Biochemist: The target is a SnoaL-like domain-containing protein from Eubacteriales.

Target sequence: MLANITENKKITEMTVDEIMAERALYEEVIRNCTYKEPQEIADLFEAYTMLIWKHKQVGRVYDFYFDGLKEERDGGANLEGSDHVVWDTLRTLAQFPDLNVEFVDIHCVRDGDNYRFGQVVYNTACGKGGVGPNGPGKDLSFEPYEDLEMCECWIQFIDGKWRVGKEASIRSNDAYRRLLE

Starting binder: KKKKIVKLLVLLMRKARVLFSDLGNENFEFPFLPVSKKAFGDDITLEEAIEKVKSMSDEELEKRLDKIVK

Structural biologist: The structures are modelled, so every effect on binding is a prediction, not a measurement.

Biochemist: In the binder's second helix, Pro31 touches target Arg116, Trp154 and Ala168, and Leu33's backbone bonds to target Glu152. After proline 31 to alanine and leucine 33 to phenylalanine, does binding go down?

Structural biologist: Yes, it is predicted to go down. The binder shifts, Ala31 meets target Met150, and Phe33 finds no steady partner. Losing the old anchors may be the cost.

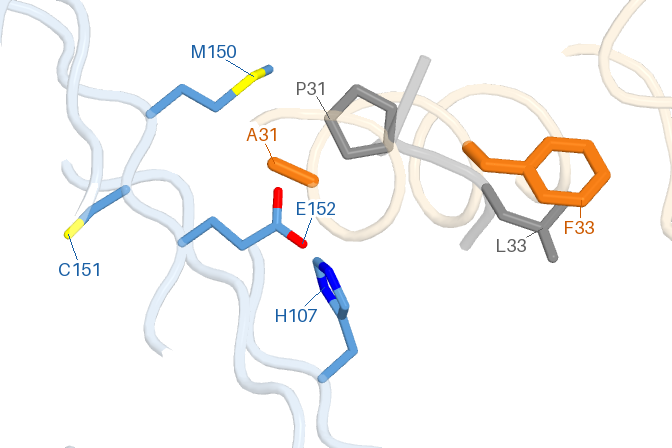
Proline 31 to alanine and leucine 33 to phenylalanine near target Met150 and Glu152, with the old binder overlaid on the new pose, old side chains gray, new orange and target residues blue. Throughout, dashed lines are the polar contacts of just the one model drawn; the discussion ignores those that don't recur across predictions.

Biochemist: Binder Leu12, in the first helix, nestles among target Leu148, Glu149, Met150 and residues 170 to 172. The backbone of loop residue Asn27 bonds to target Lys166. What consequence do leucine 12 to phenylalanine and asparagine 27 to histidine have?

Structural biologist: Predicted binding becomes much weaker. Phe12 loses target Glu149, and His27 trades its bond for contact with target Glu72. The ring at 12 may fit that pocket poorly.

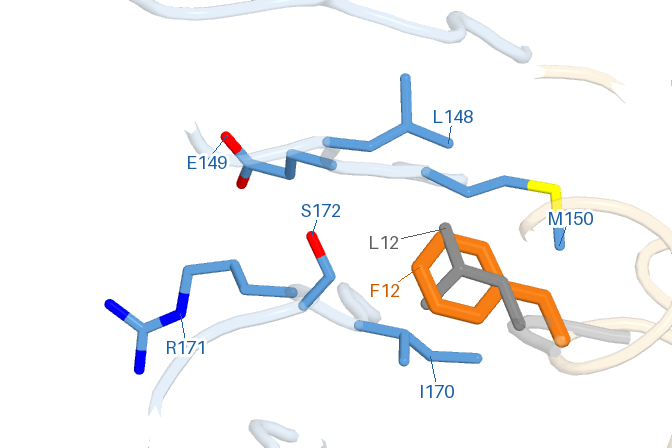
Leucine 12 to phenylalanine among target Leu148, Met150 and Ile170.

Biochemist: Binder Lys1, Leu8 and Val69 touch target Tyr122, Leu148 and Val104, respectively. Do lysine 1 to valine, leucine 8 to asparagine and valine 69 to isoleucine reduce binding?

Structural biologist: Yes, sharply, in the prediction. Val1 loses its partner, while the others keep theirs. Asn8 probably gives up hydrophobic surface without earning a hydrogen bond.

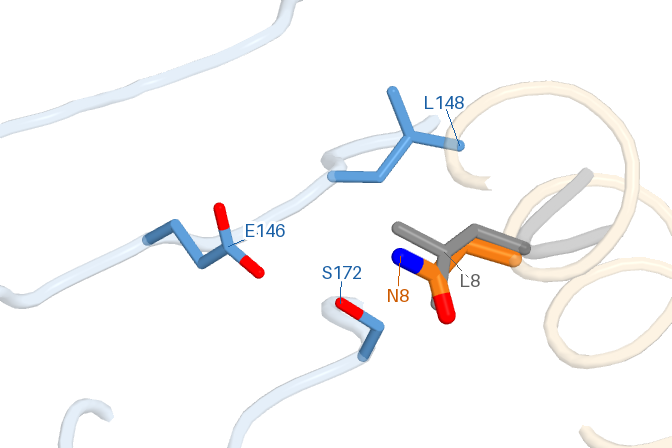
Leucine 8 to asparagine near target Glu146, Leu148 and Ser172.

Biochemist: In the binder's loop, Asn25 hydrogen-bonds to target Glu72, and Phe28 spreads across target Glu72, Trp154, Lys166, Ala168 and neighbors. With asparagine 25 to leucine and phenylalanine 28 to tyrosine, is binding weaker or stronger?

Structural biologist: Weaker, the models suggest. Leucine cannot make that hydrogen bond, and Tyr28 keeps only target Lys166 and Ala168, so the loop probably grips less well.

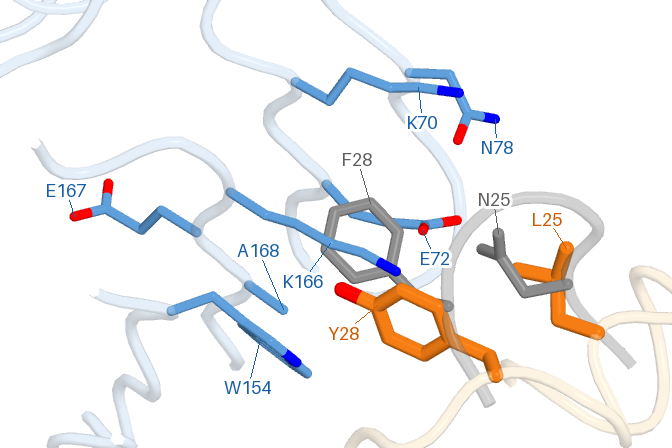
Asparagine 25 to leucine and phenylalanine 28 to tyrosine near target Glu72 and Lys166.

Biochemist: Binder Leu8 rests on target Leu148, and Pro31 against target Arg116, Trp154 and Ala168. Suppose we introduce leucine 8 to glutamine and proline 31 to isoleucine. What happens?

Structural biologist: Predicted binding increases, making this the running best. The pose shifts. Gln8 hydrogen-bonds to target Glu146, Ser172 and the Leu148 backbone, while Ile31 settles on target Gly118, Gln119 and Met150. Glutamine seems to reach polar partners that the shorter asparagine misses, though either edit could be responsible.

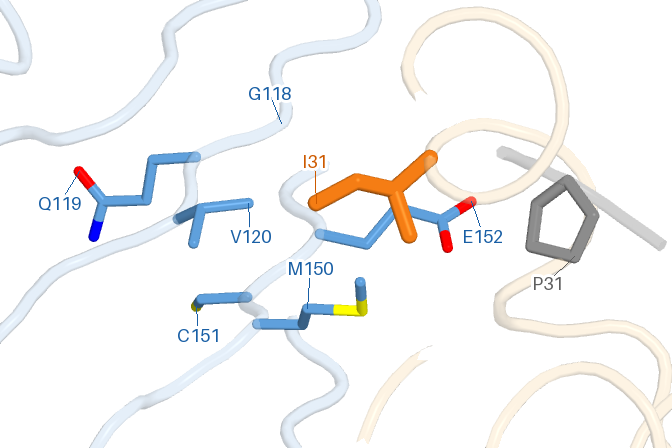
Proline 31 to isoleucine beside target Gly118, Gln119 and Met150, with the old binder overlaid on the new pose.

Biochemist: Binder Asn27 now bonds to target Glu72 and Lys166, and Phe28 covers target residues 168 to 170, its backbone bonded to Glu152. True or false: asparagine 27 to aspartate with phenylalanine 28 to leucine boosts affinity.

Structural biologist: False; predicted affinity goes down. Asp27 forms a salt bridge with target Lys166 but faces negative Glu72, and Leu28 holds only target Ile170. The two compromises may add up.

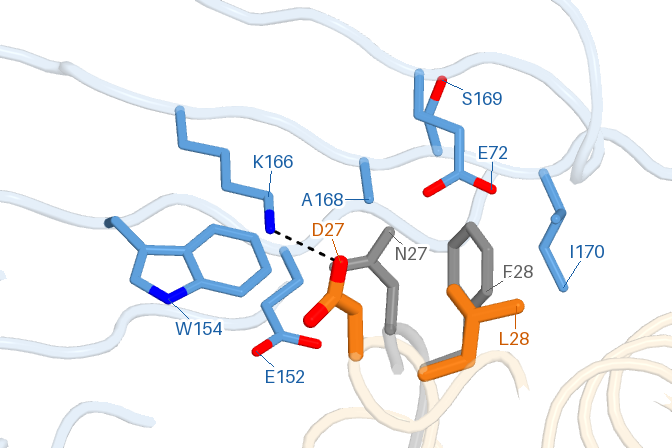
Asparagine 27 to aspartate and phenylalanine 28 to leucine near target Glu72, Lys166 and Ile170.

Biochemist: Binder Lys1 pairs with target Glu102 and touches Tyr122; Ile31 lies on target Gly118, Gln119 and Met150. After lysine 1 to alanine and isoleucine 31 to glutamate, does binding fall?

Structural biologist: Yes, a steep fall is predicted. Ala1 has no stable contact, and the binder moves, with Glu31 bridging to target Arg116. A charge probably cannot replace hydrophobic packing at 31.

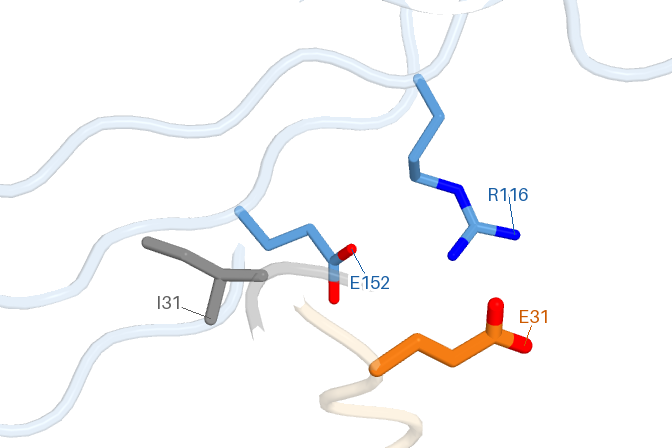
Isoleucine 31 to glutamate near target Arg116 and Glu152, with the old binder overlaid on the new pose.

Biochemist: Binder Gln8 has its three hydrogen-bond partners, and Leu12 fills the pocket around target Met150. What follows from glutamine 8 to leucine and leucine 12 to arginine?

Structural biologist: Modelled binding becomes far weaker. Leu8 loses those bonds. Arg12 bonds to the target's Arg171 backbone but leaves Leu148, Glu149 and Ile170, suggesting that this largely greasy pocket suits a charge poorly.

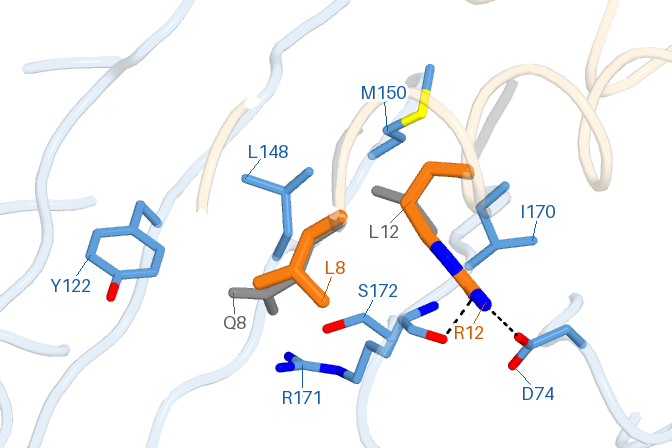
Glutamine 8 to leucine and leucine 12 to arginine near target Leu148, Met150 and Arg171.

Biochemist: Binder Lys4 pairs with target Glu146, Phe20 has no steady partner, and Pro34 touches target His107. Do lysine 4 to arginine, phenylalanine 20 to isoleucine and proline 34 to methionine reduce binding?

Structural biologist: No, they increase predicted binding, and all three carry forward. Their partners are unchanged, although elsewhere binder Ile5 gains target Leu148 and binder Lys15 gains target Asp174. The contacts don't single out a cause.

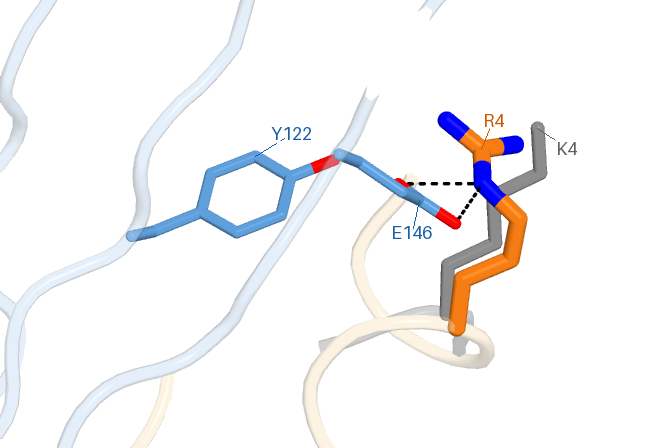
Lysine 4 to arginine beside target Tyr122 and Glu146.

Biochemist: Binder Asn25 bonds to target Glu72, Glu29 grazes target Glu152, and Met34 touches target His107. Would asparagine 25 to glutamine, glutamate 29 to aspartate and methionine 34 to isoleucine bind weaker than the running best, or stronger?

Structural biologist: Much weaker, by prediction. Gln25 switches to the target's Gly75 backbone, Ile34 stays on His107, and Asp29 pairs with target Arg116 but sits close to Glu152. That repulsion and the lost Glu72 bond may both hurt.

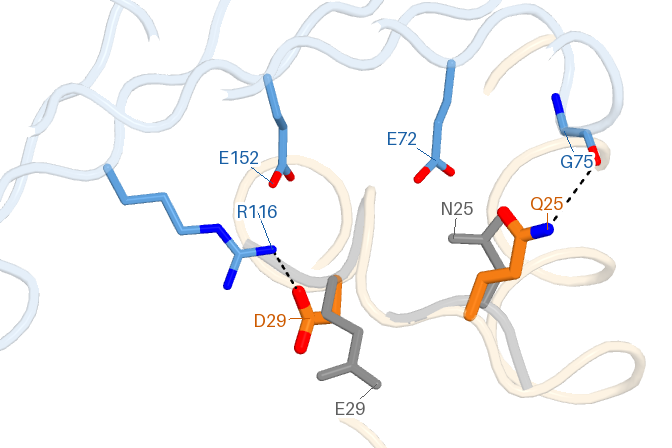
Asparagine 25 to glutamine and glutamate 29 to aspartate near target Glu72, Gly75, Arg116 and Glu152.

Biochemist: Binder Ile5 leans on target Tyr122 and Leu148, and Leu12 occupies its pocket. What happens with isoleucine 5 to leucine and leucine 12 to alanine?

Structural biologist: Computed binding decreases. Leu5 adds target Val104, but Ala12 reaches only target Met150, probably leaving the pocket underfilled.

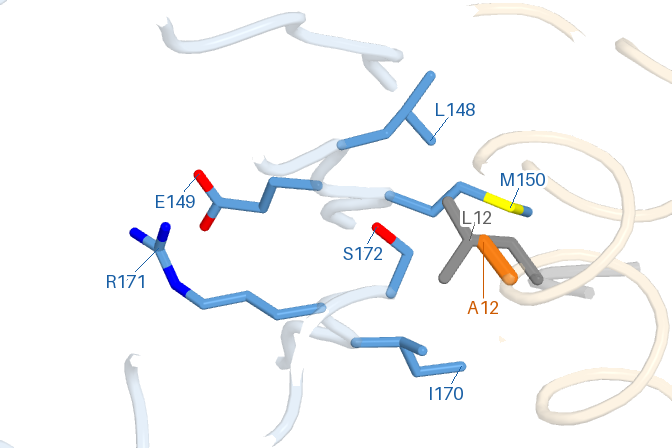
Leucine 12 to alanine among target Leu148, Met150 and Ile170.

Biochemist: Binder Arg4 pairs with target Glu146, Ile31 sits on target residues 118 to 120 and Met150, and Met34 touches target His107. True or false: arginine 4 to asparagine, isoleucine 31 to leucine and methionine 34 to glutamine raise affinity.

Structural biologist: False; predicted affinity stays about level, and the running best stands. Asn4 hydrogen-bonds to Glu146, Leu31 keeps most of the packing, and Gln34 still meets His107, so each seems an adequate substitute.

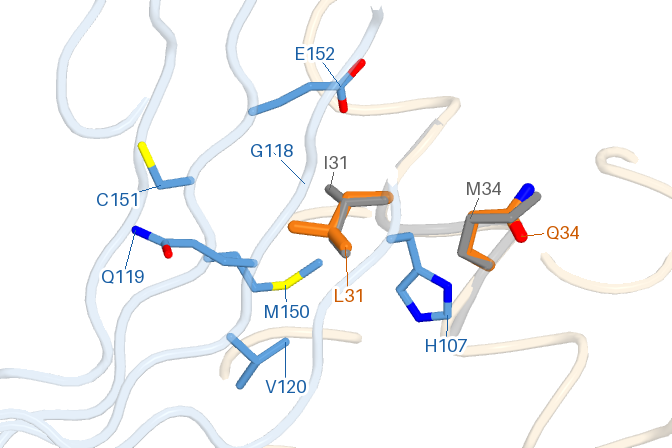
Isoleucine 31 to leucine and methionine 34 to glutamine near target His107, Gly118 and Met150.

Biochemist: Binder Gln8 bonds to target Glu146, Leu148 and Ser172, Asn27 to target Glu72 and Lys166, and Ile68, in the fourth helix, touches target Asp105. After glutamine 8 to histidine, asparagine 27 to aspartate and isoleucine 68 to valine, does binding drop?

Structural biologist: No, it stays roughly level in the models, so nothing carries forward. His8 keeps the Glu146 and Ser172 bonds, and Val68 keeps Asp105. Asp27's attraction to Lys166 may offset repulsion from Glu72.

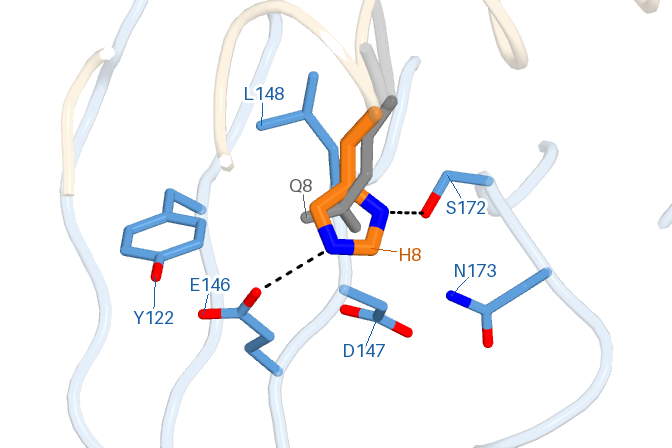
Glutamine 8 to histidine beside target Glu146, Leu148 and Ser172.

Biochemist: Binder Gln8 has those same bonds, and Ala16 just brushes target Met150 and Ile170. What consequence do glutamine 8 to arginine and alanine 16 to leucine have?

Structural biologist: Essentially none is predicted, and neither is kept. Arg8 forms salt bridges with target Glu146 and Asp147, and Leu16 rests on Met150 and Ile170. Binder Lys15 loses target Asp174 and binder Leu9 loses target Val120, perhaps cancelling the gains.

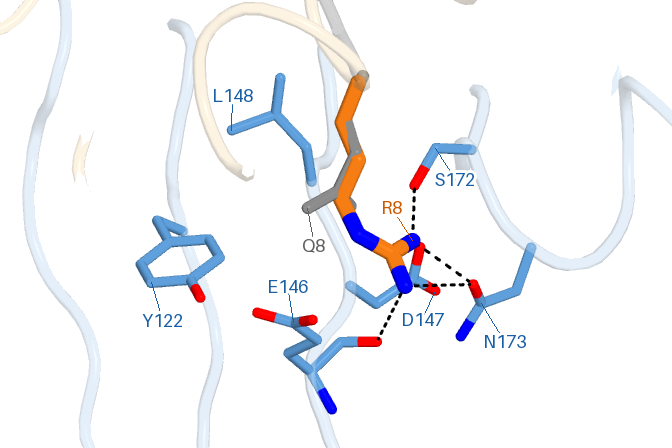
Glutamine 8 to arginine near target Glu146, Asp147 and Ser172.

Biochemist: Binder Leu11 touches target Ser172, and Phe28 covers target Ala168, Ser169 and Ile170. Do leucine 11 to phenylalanine and phenylalanine 28 to leucine reduce binding?

Structural biologist: No, predicted binding rises, giving a new running best. Phe11 stays on Ser172, and Leu28 holds Ala168 and Ile170. Binder Met13 gains target Met150, and binder Lys15 swaps target Asp174 for Asp74 and Ile170. The first helix may sit better. Leu28 also appeared in a weaker variant, so its effect may depend on context.

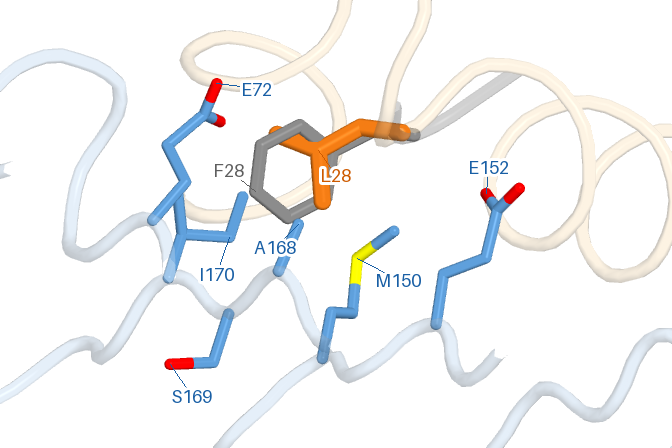
Phenylalanine 28 to leucine beside target Ala168 and Ile170.

Biochemist: Binder Gln8 keeps its bonds, Leu28 lies on target Ala168 and Ile170, and loop residue Thr45 has no regular contact. Would glutamine 8 to leucine, leucine 28 to serine and threonine 45 to aspartate bind weaker or stronger?

Structural biologist: Weaker, according to the prediction. Leu8 touches target Glu146 and Leu148 without hydrogen bonds, Ser28 hardly reaches the target, and Asp45 stays clear. The first two are the likely costs.

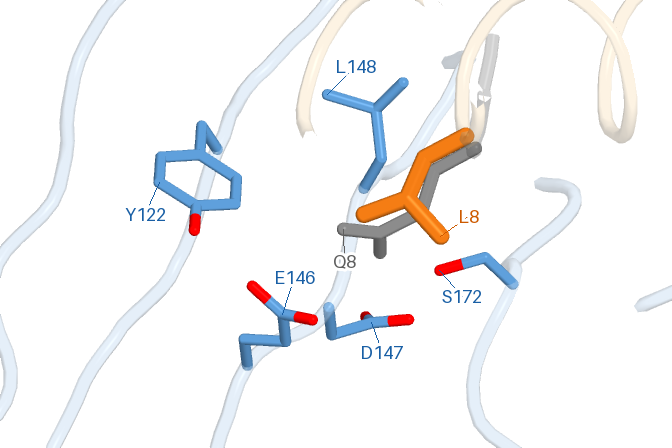
Glutamine 8 to leucine near target Glu146, Leu148 and Ser172.

Biochemist: Binder Ile5 touches target Tyr122 and Leu148, and Val69 skims target Val104. Phe30, in the second helix, sits among target His107, Val109, residues 116 to 118 and Glu152. Suppose we make isoleucine 5 to leucine, phenylalanine 30 to aspartate and valine 69 to leucine. What happens?

Structural biologist: Predicted binding decreases greatly. Leu5 keeps its partners and Leu69 meets Val104. Asp30 pairs with Arg116 but abandons the ring's packing and approaches negative Glu152, probably the main damage.

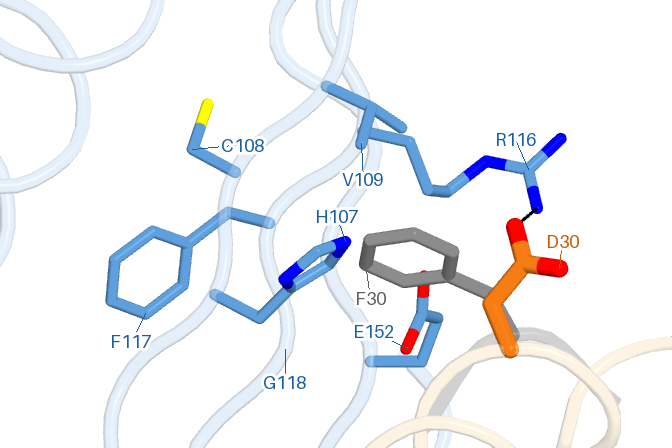
Phenylalanine 30 to aspartate near target His107, Arg116 and Glu152.

Biochemist: Binder Lys15 pairs with target Asp74, touches Ile170 and bonds to Arg171's backbone. Ala16 grazes target Met150 and Ile170, and Phe30 fills its site. True or false: lysine 15 to serine, alanine 16 to glutamine and phenylalanine 30 to tyrosine boost affinity.

Structural biologist: False; modelled affinity goes down. Tyr30 keeps the packing and adds a bond to the target's Cys108 backbone, but Ser15 and Gln16 only brush Ile170. Losing the lysine's interactions likely outweighs that addition.

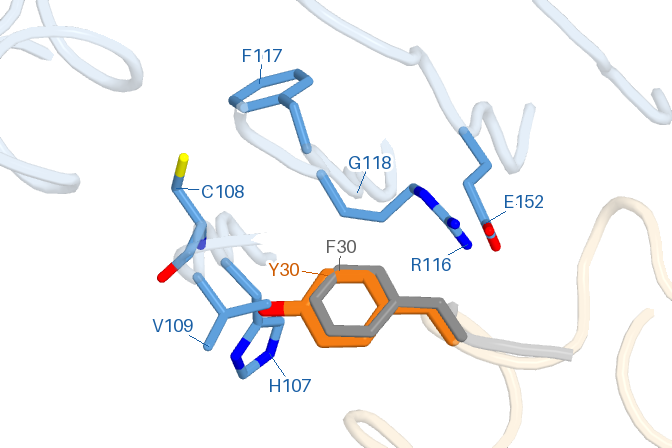
Phenylalanine 30 to tyrosine among target His107, Cys108 and Arg116.

Biochemist: Which design comes out best?

Structural biologist: The one carrying Arg4, Gln8, Phe11, Ile20, Leu28, Ile31 and Met34. It is predicted to bind far better than the start, with a confidently modelled interface.

Final binder: KKKRIVKQLVFLMRKARVLISDLGNENLEFIFLMVSKKAFGDDITLEEAIEKVKSMSDEELEKRLDKIVK

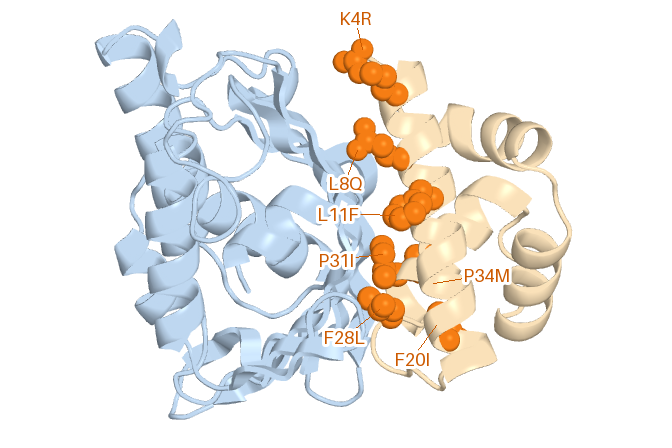
The final complex, with the target pale blue, the binder pale orange and side chains that differ from the start as orange spheres.

Biochemist: What does this target want from a binder?

Structural biologist: Edits came in groups, so single-position preferences are inferences. The predictions favor hydrophobic anchors: leucine at binder position 12 against target Leu148, Met150 and Ile170, leucine at 28 on Ala168 and Ile170, an aromatic ring at 30 between His107 and Arg116, and isoleucine or leucine at 31 by Gly118 and Met150.

Around these, they favor polar side chains that reach the target's acids: binder Lys1 for target Glu102, a hydrogen-bond donor at 4 and glutamine, histidine or arginine at 8 for Glu146, Lys15 for Asp74, and asparagines at 25 and 27 for Glu72. They disfavor resizing or charging position 12, putting acids at 29 to 31 in place of the present residues, and stripping away those polar contacts. A new salt bridge does not appear to repay a lost hydrophobic anchor.